The starting design was an 85-residue minibinder that laid its second and third helices against a largely helical face of the ribonuclease VapC from unclassified Elusimicrobiota. All structures were predicted and all outcomes came from a computed interface score, with nothing confirmed by experiment.

Target sequence: MKIIDASVICKWYIPEDGTPEALALLEDFTCKVERFAAPDLALYELASALRHNKNISFAKVASALENFVSLGIEIVAPNVALIKKAAQLAFTYNITIYDAVYAALAESLGCDFITADKKLHKKLSSLSFVKML

Starting binder sequence: SSRRSRRSAERRRRMLEEFDELFEEVADEQGFSPGQRRRYRRLLRAWIEQVLFLFEDDDDDEDEDEQEEVFREALRVVREFLRSA

Along binder helix 2, Arg39 formed a salt bridge with target Glu27, and Leu43 rested on target Leu26 and Glu27. The binder's Trp47 lay among target Trp12, Pro15, Thr19 and Leu23, hydrogen-bonding to the backbone of the first. At the helix's end, Phe53, Leu54 and Phe55 covered a patch including target Tyr13, Ile14, Ile56 and Lys60, and binder Glu56 paired with that lysine. Helix 3 ran over target Pro15 and Pro20.

The first variant, L43I/E73M, was expected to be a weaker binder than the start. Ile43 kept target Glu27 but lost Leu26, perhaps because a side chain branched near the backbone fitted differently. Met73 stayed on target Pro15 and removed a like charge near target Asp17, without net benefit.

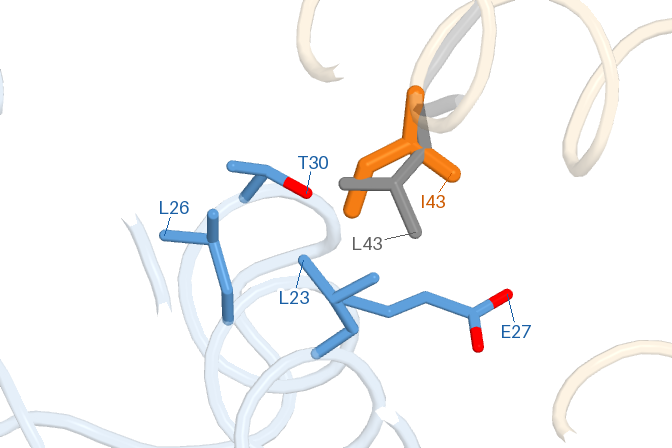
L43I beside target Leu26 and Glu27, with the old side chain gray, the new one orange and target residues blue. In every panel, a dashed line is a polar contact in that particular model; only those that persist from model to model count as bonds in the text.

L43H/D58Y/V77M was inferior to the start by the score. His43 added a hydrogen bond to the backbone of target Leu23, and Met77 extended to target Pro15 and Glu16, while Tyr58 gave up the aspartate's hydrogen bond to target Ser57. That loss, or the cost of partly burying a polar histidine, may have outweighed the gains.

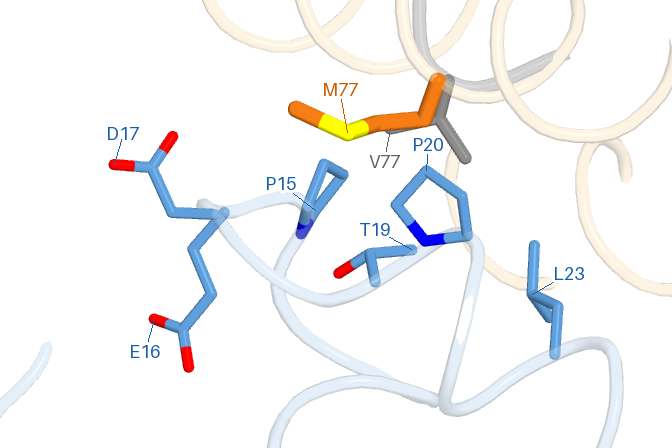
V77M with target Pro15, Glu16, Thr19 and Pro20.

With R39M/L54S/E73I, a much weaker binder was expected. The variant could not be placed reliably, so its contacts were unknown. Methionine could not reproduce the Arg39 salt bridge to target Glu27, and a small, polar serine was probably a poor substitute for Leu54 against target Tyr13, Ile56 and Lys60.

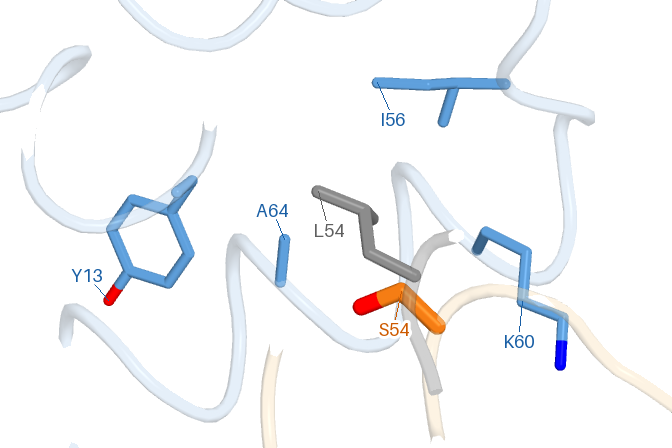
L54S laid onto the earlier pose, near target Tyr13, Ile56 and Lys60.

By the score, L54F/V70A/E73Q was far inferior to the start. Phe54 reached target Ile14, Leu50 and Asn53 but left Tyr13, and the binder's Phe55 lost target Asn55 and Ile56, suggesting that the adjacent rings competed for space. The shortened Ala70 only grazed target Pro15, which Gln73 still contacted.

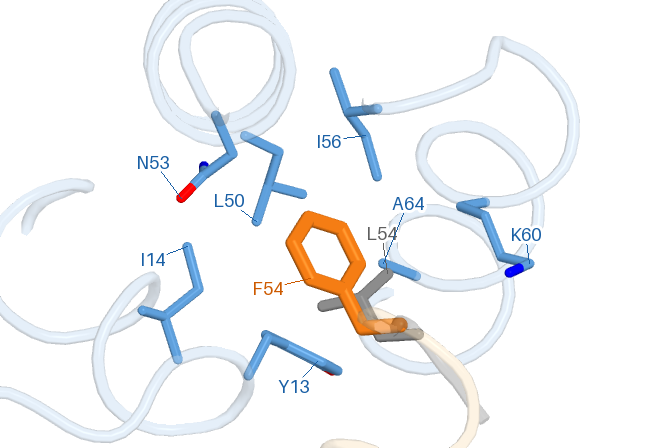
L54F among target Tyr13, Ile14, Leu50, Asn53, Ile56 and Lys60.

F53W/F55L/F81Y was expected to bind much more weakly. Trp53 hydrogen-bonded to target Ser63, and Tyr81 retained the contacts of the phenylalanine it replaced. Leu55, however, abandoned target Ile14, Asn53, Asn55 and Ile56, and both the backbone hydrogen bond and the salt bridge to target Lys60 disappeared. The end of helix 2 appeared to have loosened.

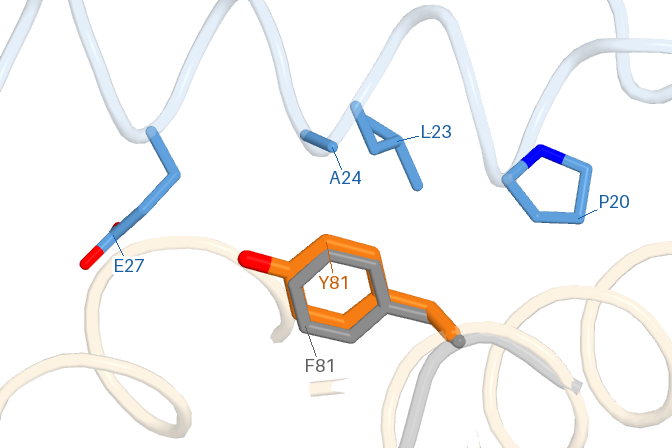
F81Y next to target Pro20, Leu23 and Ala24.

The pair F55M/E56A proved far inferior by the score. Met55 held only target Ile56, and Ala56 made a backbone hydrogen bond to target Lys60 in place of the salt bridge. Binder Leu54 also slipped off target Ile56. A flexible methionine probably could not cover this patch as a broad, flat ring did, although the lost charge may also have mattered.

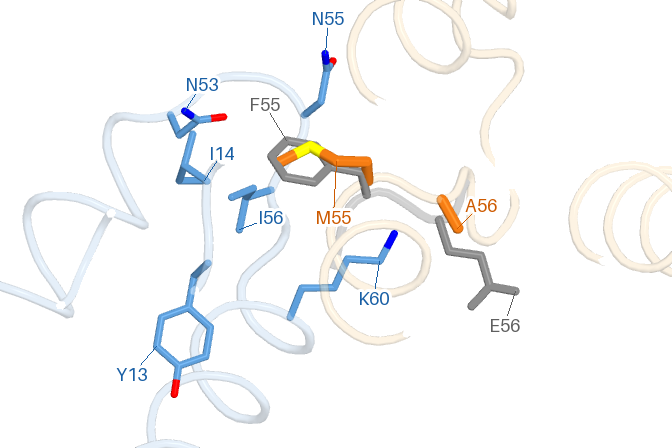
F55M/E56A with target Ile14, Asn53, Asn55, Ile56 and Lys60.

L43W/L54V/A74E was expected to be a far weaker binder, and no dependable complex emerged. Tryptophan may have been too bulky beside target Leu26 and Glu27, valine too short to replace Leu54, or glutamate unwelcome near the nonpolar ring of target Pro15. These possibilities could not be separated.

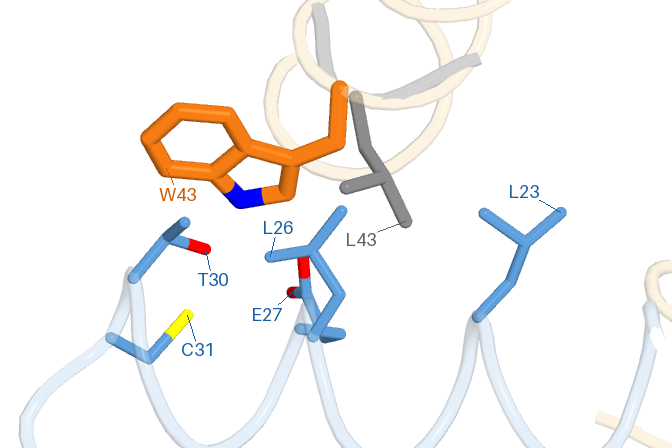
L43W overlaid on the earlier pose, with target Leu26, Glu27 and Thr30.

Y40L/D58N was about level with the start by the score. Leu40 merely brushed target Glu27, where the tyrosine had rested, and Asn58 lost the hydrogen bond to target Ser57. Neither original contact seemed essential, but the mutations were not kept.

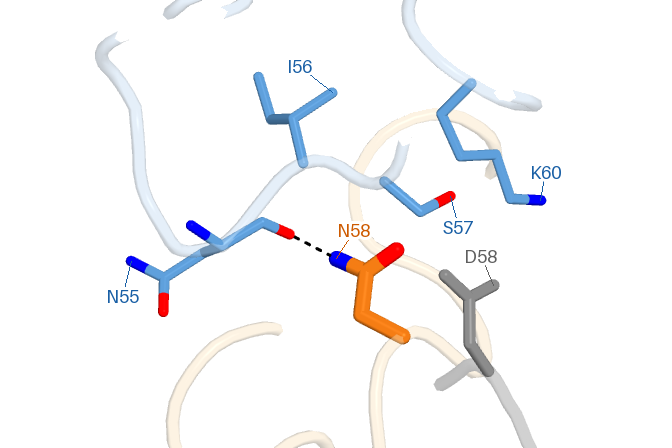
D58N near target Asn55, Ile56, Ser57 and Lys60.

Much weaker binding was predicted for R39N/L54F/A74H. Asn39 lost the arginine's hold on target Glu27 and Cys31, Phe54 sat on target Ala59 and Lys60, away from Tyr13 and Ile56, and His74 met target Pro15. The whole binder shifted, with Trp47 no longer packed against target Trp12 and Val51 parted from target Pro15.

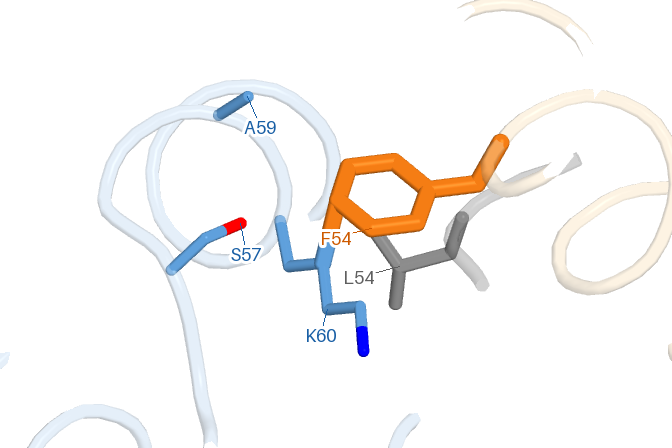
L54F with target Ser57, Ala59 and Lys60, the old binder laid onto the new pose.

V70I/A74D was markedly inferior by the score and had no trustworthy placement. In the start, Val70 had leaned on target Pro15 and Ala74 had just reached it. Burying a charged aspartate there would plausibly be costly, though the larger isoleucine could have contributed.

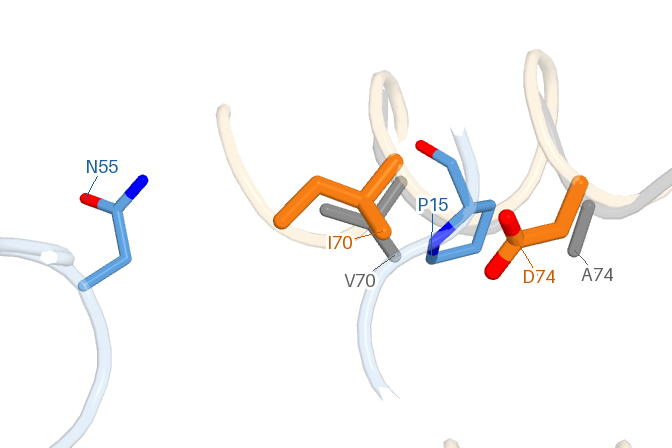
V70I/A74D set on the earlier pose, beside target Pro15 and Asn55.

For E73I/V77Y/F81I, the expectation was a much weaker binder. Tyr77 gained a hydrogen bond to the backbone of target Glu16 but left Thr19. Ile81 kept target Pro20 while losing Leu23 and Ala24, and Ile73 scarcely reached target Pro15. A large ring between these two positions may have kept helix 3 from lying flat.

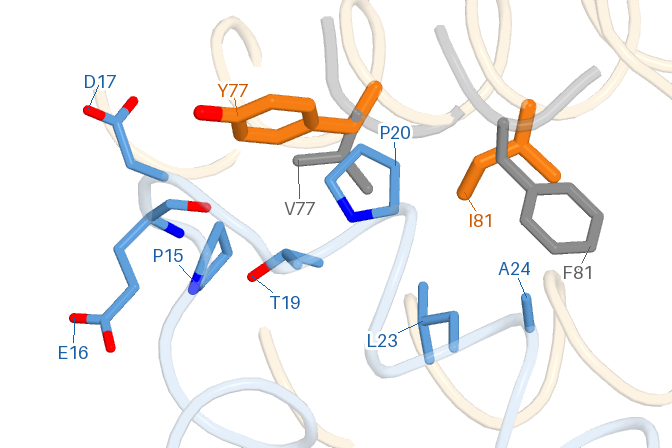
V77Y/F81I with target Glu16, Thr19, Pro20, Leu23 and Ala24.

The score rated L43R/V70I/E73M far inferior to the start. Arg43 formed a salt bridge with target Glu27 and a hydrogen bond to Thr30, but lost Leu26, while Ile70 and Met73 remained on target Pro15. Binder Trp47 no longer packed against target Trp12, and binder Glu56 lost its salt bridge. The new polar contacts apparently did not compensate.

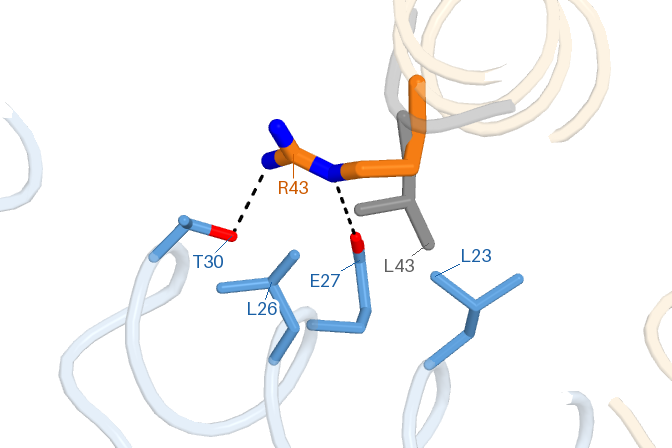
L43R facing target Leu26, Glu27 and Thr30.

R39E/L44H was expected to bind far more weakly, and its position on the target was uncertain. Glu39 put a negative charge where arginine had paired with target Glu27, making repulsion a reasonable explanation. Leu44 had hardly touched target Leu23, so any harm from histidine may have arisen within the binder.

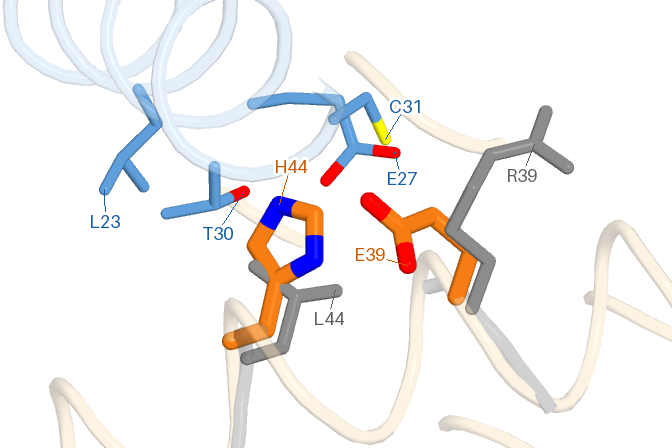
R39E/L44H placed on the earlier pose, near target Leu23, Glu27 and Cys31.

E10A/V77A was expected to be a stronger binder than the start and became the best design so far. Ala77 still contacted target Thr19 and Pro20, and binder Phe81 gained target Glu27, so the smaller side chain may have let helix 3 settle. Position 10 had no steady target contact before or after, but alanine could have stabilized helix 1. Both mutations were carried forward, their separate effects unknown.

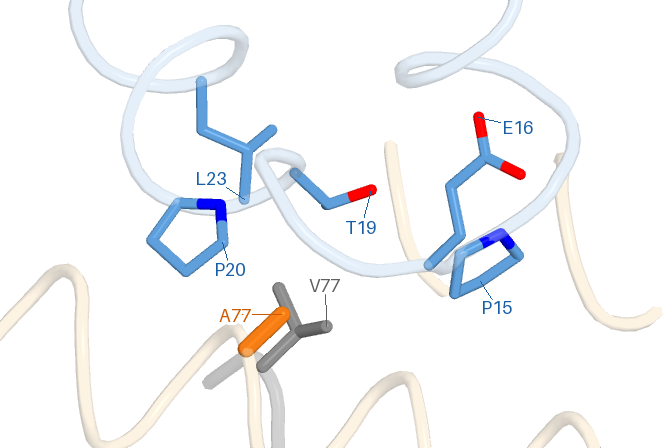
V77A against target Thr19 and Pro20.

Against this new design, F55L/E80P was far inferior by the score. Leu55 made no lasting contact where phenylalanine had covered target Ile14, Asn55 and Ile56, and binder Leu54 traded target Ile56 for Ala64. Pro80 still touched target Pro20, but proline lacks a backbone hydrogen-bond donor and may have distorted helix 3.

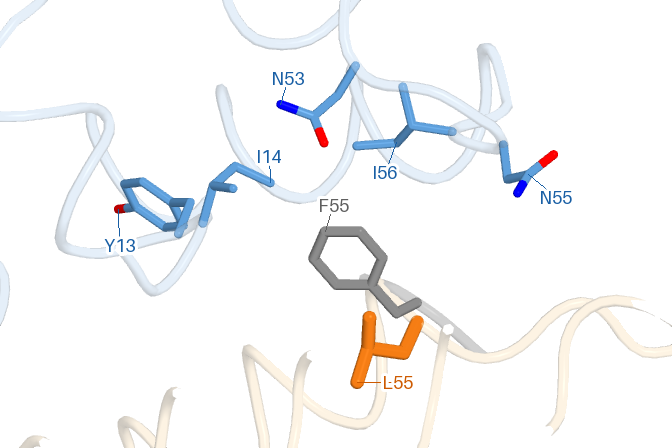
F55L near target Ile14, Asn55 and Ile56.

V51A/L54F/A77I was expected to be a much weaker binder than the best design so far. With no reliable arrangement predicted, contacts could not explain the result. The mutations trimmed the side chain facing target Pro15, enlarged the one facing target Tyr13 and Ile56, and restored bulk against target Thr19 and Pro20.

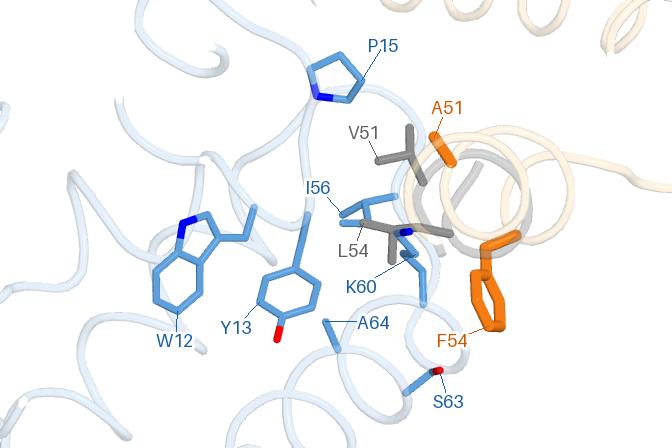
V51A/L54F superimposed on the earlier pose, with target Tyr13, Pro15, Ile56 and Lys60.

L43F/E66A/E73K was superior by the score, and all three mutations joined the best design so far. Phe43 kept target Leu26 and Glu27 and added Leu23 and Thr30, its ring spanning more of that helix. Ala66 still touched target Asn55 without the former hydrogen bond. Lys73 stayed on target Pro15 and removed the like charge near Asp17. Binder Phe55 regained target Asn53, while Trp47, Phe53 and Phe81 of the binder each shed some packing. Wider nonpolar coverage and reduced repulsion were both plausible causes, but neither was isolated.

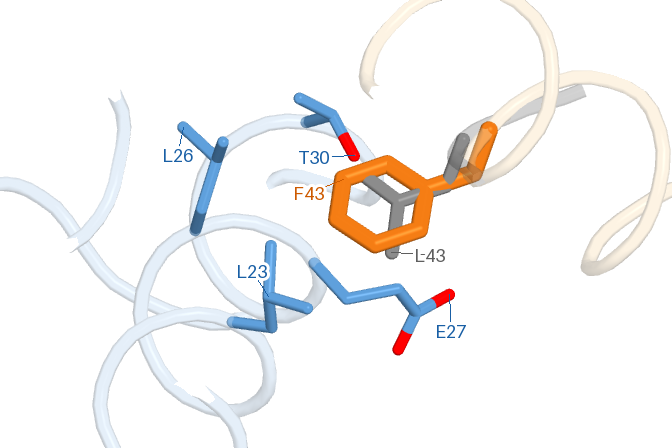
L43F alongside target Leu23, Leu26, Glu27 and Thr30.

S8A/Y40L/D65I left the score essentially unchanged and was not adopted. Binder positions 8 and 65 made no steady target contact with either side chain. Leu40 again only skimmed target Glu27, and Lys73 came off target Pro15 as Phe81 regained target Pro20.

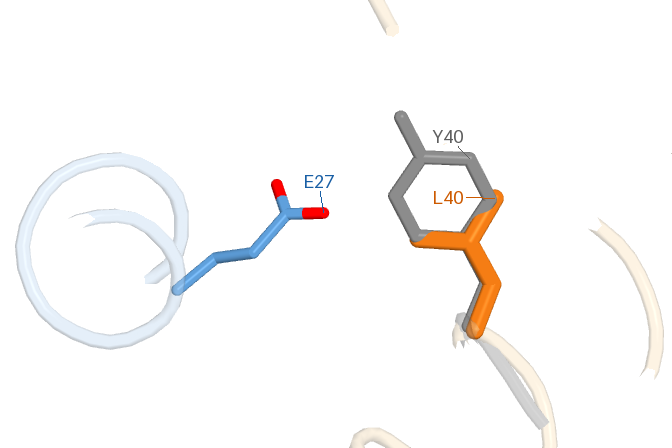
Y40L beside target Glu27.

The best design overall carried E10A/L43F/E66A/E73K/V77A. Its interface was predicted with confidence, and it was expected to be a stronger binder than the start.

Final binder sequence: SSRRSRRSAARRRRMLEEFDELFEEVADEQGFSPGQRRRYRRFLRAWIEQVLFLFEDDDDDEDEDAQEEVFRKALRAVREFLRSA

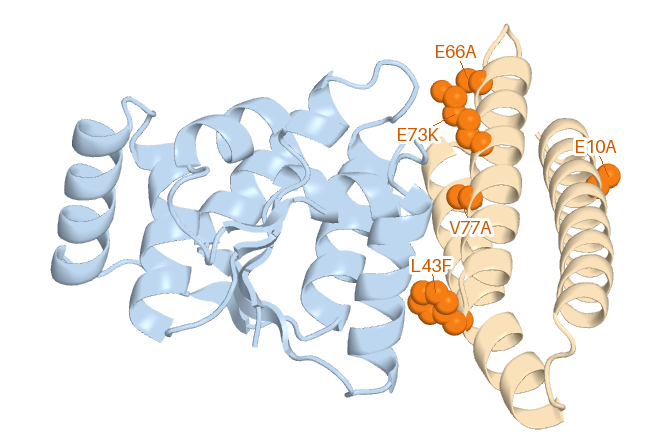
The whole final complex, with the target pale blue, the binder pale orange and side chains that differ from the start as orange spheres.

Taken together, the predictions favored a nonpolar, aromatic-rich face on binder helix 2: Phe43 across target Leu23 to Thr30, Leu54 against target Tyr13, Ile56 and Lys60, and Phe55 over target Ile14 and Ile56. Binder Trp47 sat centrally with its backbone hydrogen bond to target Trp12, though it was never varied, and Arg39 supplied a positive partner for target Glu27. On helix 3, the favored design had small nonpolar residues (Val70, Ala74 and Ala77) over the target's prolines, lysine at 73 and a ring at 81. Binder positions 40 and 58 appeared tolerant.

The predictions disfavored every variant that replaced binder Arg39, Leu54 or Phe55, put a charged or polar residue at 74, enlarged 77, or placed isoleucine, histidine, tryptophan or arginine at 43. Because mutations always came in groups, these preferences remained inferences, best supported where they recurred, as at 54 and 55. New hydrogen bonds or salt bridges did not rescue variants that gave up nonpolar packing.